Designing a minibinder against a BolA family protein

How does a small helical protein grip a surface where greasy, charged and hydrogen-bonding groups lie side by side? That was the problem posed by this site on a BolA family transcriptional regulator from Pseudomonadota. Covering nonpolar side chains is generally favorable, but it can strip water from polar neighbors, which then need new partners.

The target sequence was: MISAEIEARLRAELAPLELSIRDDSAQHAGHAGAREGGHFHVAVVSDRFTGLQRLARHRLVYHCLSDLMQRGIHALAIDARAPGEH

The starting binder, 92 residues long, was: SSKEVLKQIIEILKEILKELGMPVELLIEAAKQAKGEKAFAMEFVFEVLEKSPKNRKRLLKLLKKHYQKKVREGNKEVAYDLEVMMNVVENQ

Computed backbone of the complex, before any changes:
């Protein structure tokens, strides 16, 4: 399961205090010319995000998942927070 | 992806950098950050956005242009990599 691989990678690399993964693929089907890859929403809370701007947080998450982006993640929406943030 | 797909992606990204008025040396920086060939395209997007956030919309437009061309040509592998980059830009 791609969701399980996403979870395993993010837990290993980010040691998250909170992690939630949602498979949104059914809601995003039908892009012309696109393969039927997965659309995922990731909500993650980690100390690794402390002091990082949003773009750097997103880059870090993509970095952790880079090989999966080629195998089963077509699109990834990220909510990345440091502990205590809203 | 194969060596041929990577070569085509590099040439497209060089053209995009020229259009954005950005130095081709950003490809070198993306390669240093990438952990393998598959990560290179995503690191390129982040290099452009970090160095020139104002170019976000222009980058997306240029990626879409090349994507549509590769779809018309039936070049599925290059088109897929371009679409991944478009999705990355759209989510920033």
């Amino acid at each position: 399961m791609i969701s399980a691989e996403i979870e395993a990678r993010l837990r290993a690399e980010l040691a998250p205090l909170e992690l939630s993964i949602r498979d949104d693929s059914a809601q995003h089907a039908g892009h012309a010319g696109a393969r039927e890859g997965g659309h995922f929403h990731v909500a993650v809370v980690s100390d690794r995000f402390t002091g990082l701007q949003r773009l750097a947080r997103h880059r870090l998450v993509y970095h952790c998942l880079s090989d999966l982006m080629q195998r089963g993640i077509h699109a990834l929406a990220i909510d990345a927070r440091a502990p205590g943030e809203h | 992806s194969s060596k041929e797909v990577l070569k085509q992606i590099i040439e497209i990204l060089k053209e995009i950098l020229k259009e954005l008025g950005m130095p081709v040396e950003l490809l070198i920086e993306a390669a240093k950050q990438a952990k393998g060939e598959k990560a290179f395209a995503m690191e390129f997007v982040f290099e452009v956005l970090e160095k020139s956030p104002k170019n976000r919309k222009r980058l997306l437009k240029l990626l879409k242009k090349h994507y549509q061309k590769k779809v018309r040509e039936g070049n599925k592998e290059v088109a897929y990599d371009l679409e991944v980059m478009m999705n990355v830009v759209e989510n920033q």

All structures and outcomes here came from computation, and none from experiment. Each step made substitutions in the incumbent, the best binder up to that point, and was judged against it.

The first step, Lys38Ala + Glu83Asp, was predicted to be harmless. On binder helix 3, alanine still touched the target's Gln70, as lysine had. On helix 5, the shorter acid kept both its hydrogen bond and its packing with the target's His74. With nothing gained, the starting design remained the incumbent.

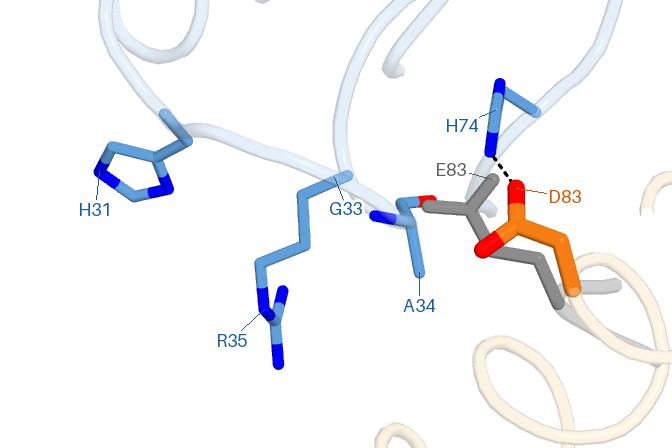
Glu83Asp beside target His31, Arg35 and His74, with the old side chain gray, the new one orange and target residues blue. Dashes in these pictures mark polar contacts in a single prediction; the text goes by what most predictions agree on, which may be fewer bonds.

With Ala39Ile + Glu83Ile, the modelled interaction got weaker. Ile39, on helix 3, made fuller contact with the target's Ser66, but Ile83 could only rest against target His74 without hydrogen bonding to it. The binder's Asn87 also lost its bonds to that histidine, turning to the backbone of target Leu76. Depriving the histidine of polar partners was a plausible cost, though the substitutions were not separated.

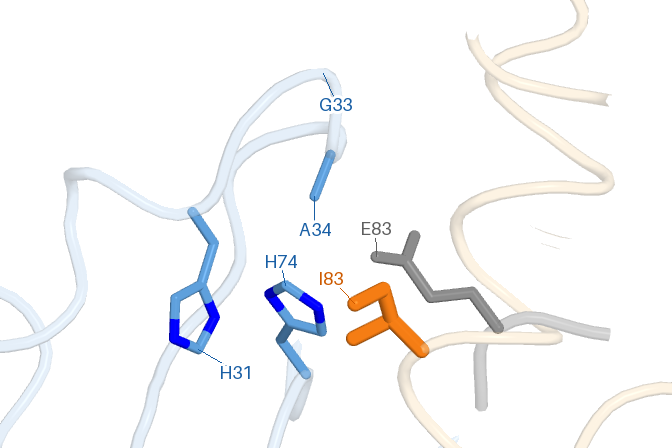
Glu83Ile with target His31, Gly33, Ala34 and His74.

Gln92Leu was predicted to be helpful and was carried forward. At the binder's C-terminus, leucine gave up glutamine's hydrogen bond to target His58, while keeping the backbone bond to Arg54 and the packing against Leu55 and His58. The binder's Asn91 also came to touch target Leu76. A nonpolar side chain apparently suited this leucine and histidine patch better than an amide did.

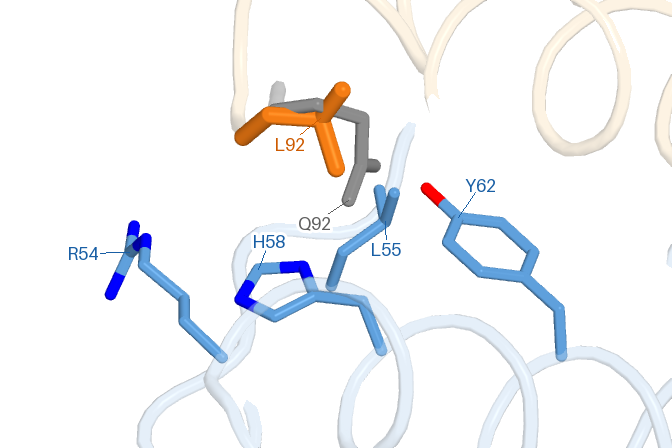
Gln92Leu with target Arg54, Leu55, His58 and Tyr62.

Next, Met42Gln + Glu47His weakened the modelled interaction and was discarded. Both positions lay on helix 3. Glutamine kept methionine's contacts with target Tyr62 and Met69 but not Ser66, and histidine only grazed target Arg59, where glutamate had formed a salt bridge. The lost charge pair was a reasonable suspect, but either substitution could have contributed.

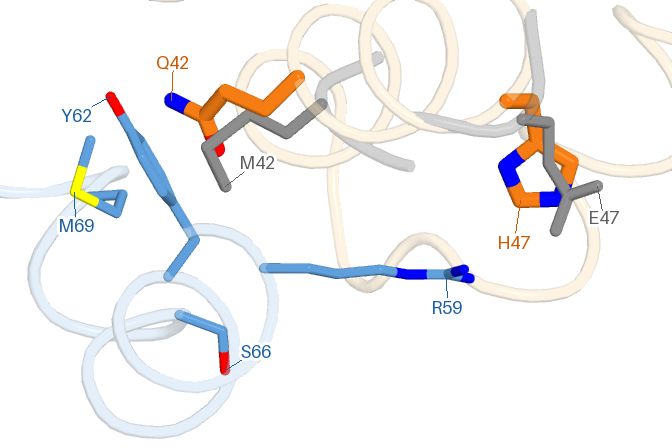
Met42Gln + Glu47His with target Arg59, Tyr62, Ser66 and Met69.

Lys38Asn + Asn91Asp strengthened the modelled interaction, giving a new incumbent. Asn38 stayed against target Gln70, although a backbone hydrogen bond was lost. Near the end of helix 5, Asn91 had simply leaned on target Leu76 and Ala77. Aspartate kept the Ala77 contact, bonded to target His58 and the backbone of Ile78, and used its own backbone to bond with Arg54 and His58. A carboxylate is a good hydrogen-bond acceptor, and this network may have explained the pair's gain.

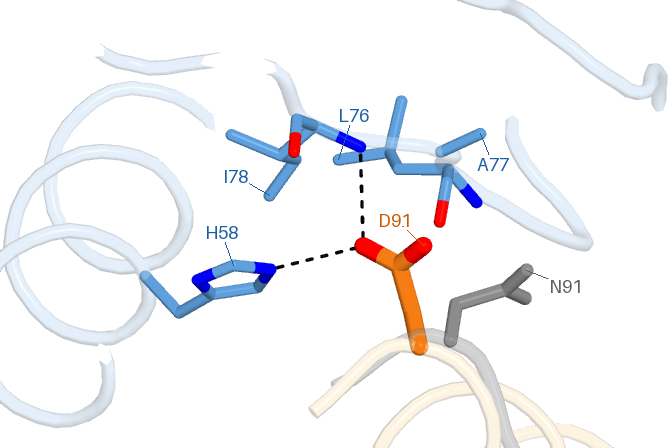
Asn91Asp with target His58, Leu76, Ala77 and Ile78.

The prediction for Lys35Ser + Glu50Met was harmful. The binder's loop residue 35 made only glancing contact before and after. On helix 3, methionine kept the packing against target Leu55 and replaced a salt bridge to Arg59 with simple contact. Two charges had gone at once, so the loss could not be pinned on that bridge.

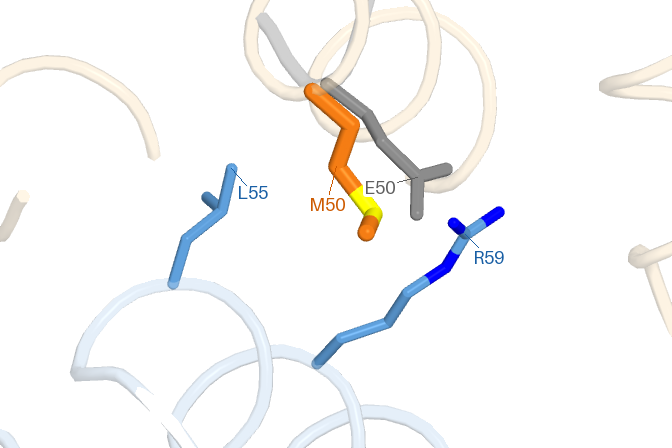
Glu50Met with target Leu55 and Arg59.

After Phe46Tyr + Glu50Phe, the modelled interaction was much weaker. On helix 3, Phe46 had nestled among the target's Leu55, His58, Arg59 and Tyr62, and tyrosine touched the same residues. Phe50 lay against target Leu55, Ala56 and Arg59, with no salt bridge. The contacts alone did not explain so large a drop; perhaps the added hydroxyl was poorly accommodated, or the neighboring rings crowded each other.

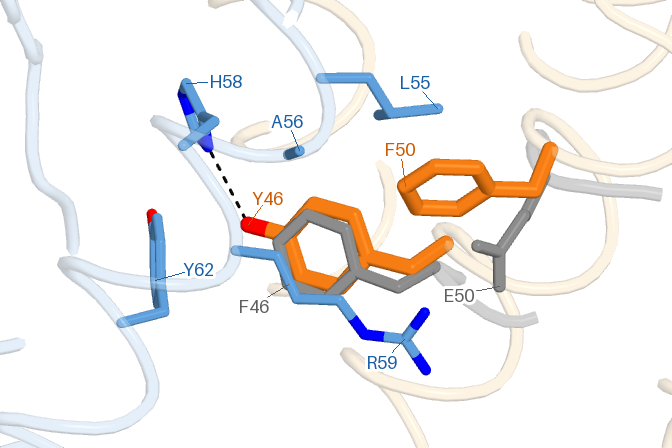
Phe46Tyr + Glu50Phe with target Leu55, Ala56, His58, Arg59 and Tyr62.

Phe46Asp + Tyr67Gln was predicted to be very harmful. The binder could no longer be placed reliably on the target, so there were no new contacts to read. Tyr67, on helix 4, had only brushed target Arg35, whereas Phe46 had been extensively packed. Exchanging that ring for a small charged group, costly to bury, seemed the likelier cause.

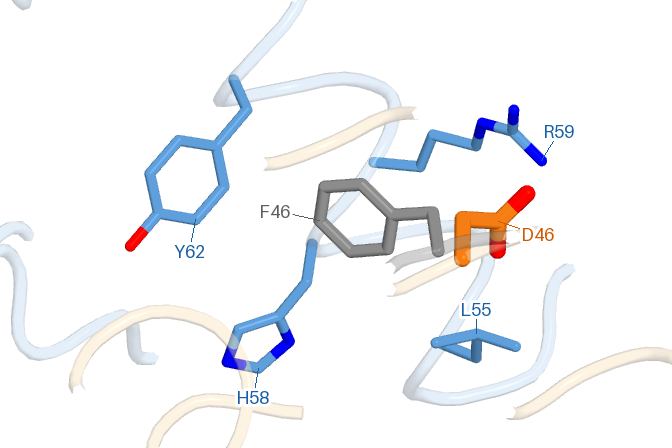
Phe46Asp laid onto the earlier design's pose, with target Leu55, His58, Arg59 and Tyr62.

Tyr80Arg + Leu92Lys made the modelled interaction far weaker. On helix 5, Tyr80 had packed against target Glu36 and His74 and bonded to the Glu36 backbone; arginine merely skimmed Met69 and Ile73. Lys92 lost leucine's contacts and put a positive charge near target Arg54, while the binder's Asp91 lost its hold on Arg54 and Ala77. Lost packing and charge repulsion probably both contributed, and the incumbent stood.

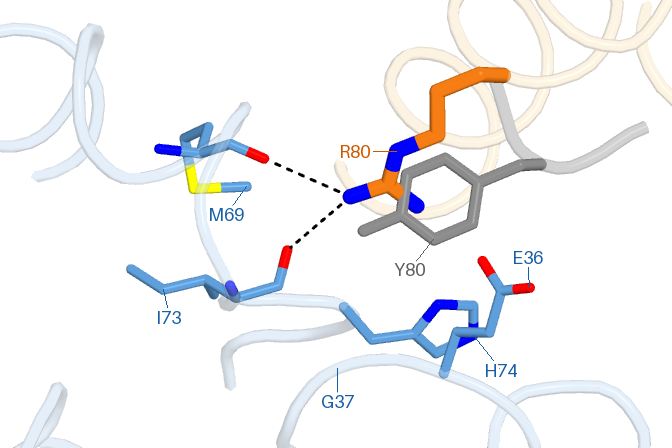
Tyr80Arg with target Glu36, Gly37, Met69, Ile73 and His74.

Asn38Lys + Met42Pro was predicted to be helpful, and both substitutions were kept. The restored lysine reached target Met69 as well as Gln70. Proline held on to target Tyr62 but gave up Ser66 and Met69, and the binder's Leu49 left target Leu55. The contacts thus offered little explanation. Proline usually disrupts helices, but is better tolerated near their beginnings, and here it may have adjusted how helix 3 was seated.

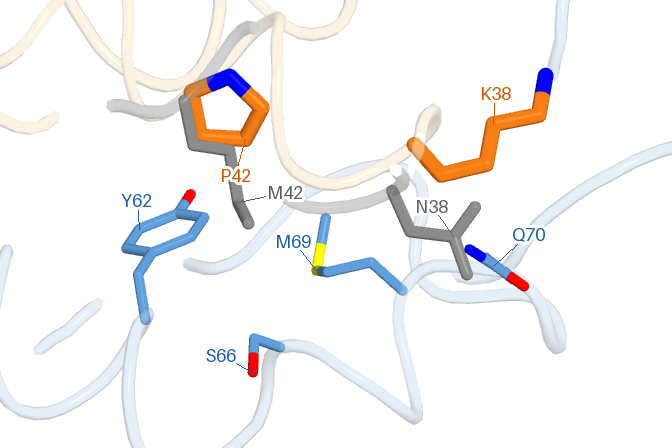
Asn38Lys + Met42Pro with target Tyr62, Ser66, Met69 and Gln70.

Glu29Lys + Glu83Asp left the modelled interaction essentially unchanged and was not adopted. Position 29, on binder helix 2, had no lasting target contact with either charge. Asp83 lost a hydrogen bond to target His31 but kept the one to His74, suggesting that the His31 bond was dispensable.

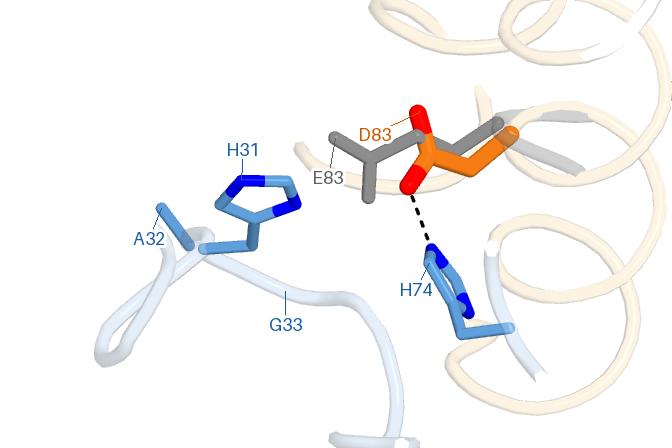
Glu83Asp with target His31, Ala32, Gly33 and His74.

Ile10Val + Glu83Asp came out as harmless in the prediction, and the incumbent stayed. Neither side chain at position 10, on helix 1, engaged the target. Aspartate again held target His74 and released His31, and the binder's Lys38 slipped off target Met69 at no evident cost.

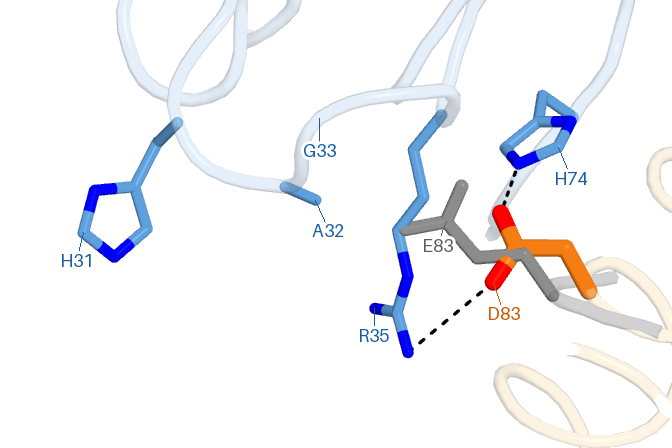
Glu83Asp with target His31, Ala32, Gly33, Arg35 and His74.

Glu37Ile made no appreciable difference to the modelled interaction and was left behind. This helix 3 glutamate had scarcely reached target Gln70, and isoleucine found no consistent partner, so there was presumably little to lose.

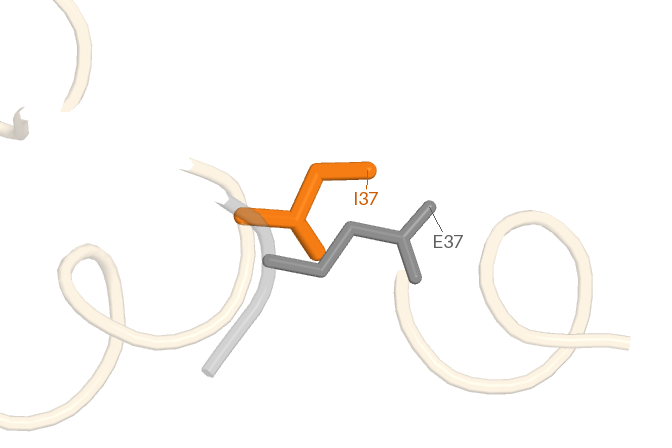
Glu37Ile, with no target residue near enough to be drawn.

With Ala41Leu + Lys70Ala, the modelled interaction got stronger, and the pair entered the incumbent. Neither position, on helices 3 and 4 respectively, held a steady target contact before or after. Elsewhere, binder Ala39 settled against target Ser66, and binder Asn87 gained a hydrogen bond to the backbone of target His74. The effect was presumably indirect, perhaps through the packing of the binder's own helices.

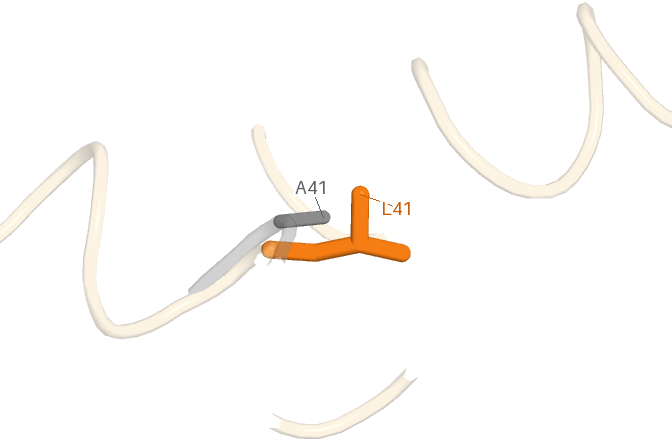
Ala41Leu, with no target residue near enough to be drawn.

Val88Ala was predicted to be harmless, but did not displace the incumbent. The smaller side chain on helix 5 nearly lost touch with target Tyr62, and binder Asn87 lost its bond to the target's His74 backbone. Neither contact appeared essential.

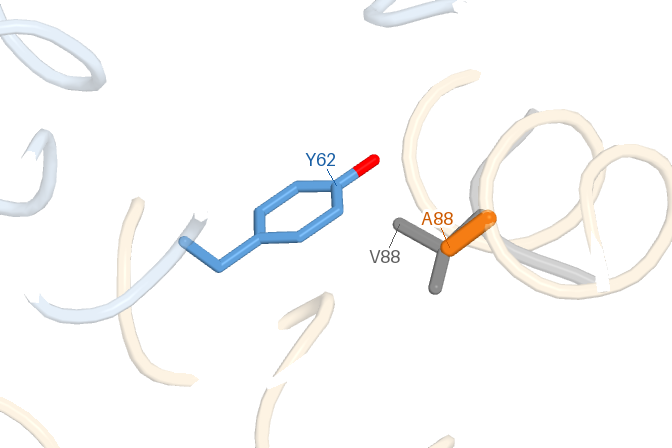
Val88Ala with target Tyr62.

Under Glu50Trp, the modelled interaction stayed about the same, and glutamate was retained. Tryptophan traded the salt bridge with target Arg59 for packing against Leu55 and Ala56, and binder Leu49 regained contact with target Leu55. Nonpolar contact may have compensated for the bridge. This also argued against blaming the earlier losses involving position 50 on the missing charge alone.

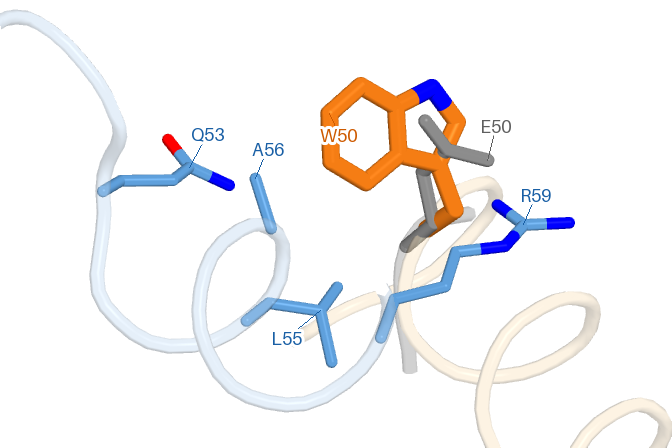
Glu50Trp with target Gln53, Leu55, Ala56 and Arg59.

The best design overall therefore carried Ala41Leu + Met42Pro + Lys70Ala + Asn91Asp + Gln92Leu, with position 38 back at lysine. Its modelled interaction was far stronger than that of the starting binder, and its interface was predicted with confidence.

Its sequence was: SSKEVLKQIIEILKEILKELGMPVELLIEAAKQAKGEKAFLPEFVFEVLEKSPKNRKRLLKLLKKHYQKAVREGNKEVAYDLEVMMNVVEDL

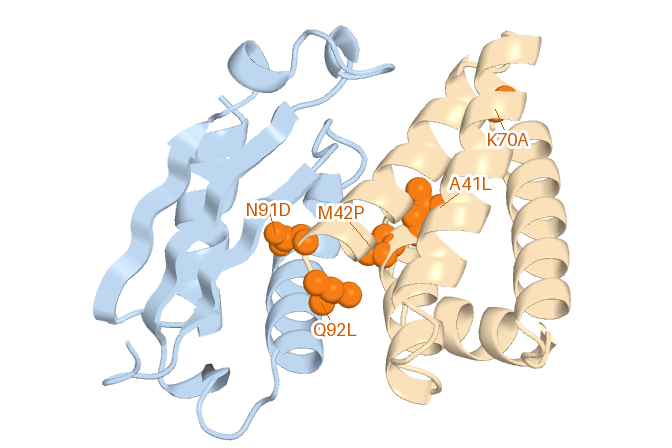
The final complex, with the target pale blue, the binder pale orange and side chains that differ from the start as orange spheres.

So what did this target want from a binder? On helix 3, the predictions favored phenylalanine at 46, set among target Leu55, His58, Arg59 and Tyr62, with glutamates at 43 and 47 paired with Arg59. Lys38 with Pro42, and Leu41 with Ala70, were favored as pairs. On helix 5 and the tail, the favored arrangement had tyrosine at 80 and either acid at 83 against target His74, aspartate at 91 bonding to target His58 and the Ile78 backbone, and leucine at 92, the only substitution predicted to help on its own. Binder positions 37, 50 and 88 each tolerated a change.

The predictions argued against a charge or an added hydroxyl at 46, loss of the acid at 47 or 83, arginine at 80, and a positive charge beside target Arg54. Each of those warnings came from paired substitutions, and so remained an inference.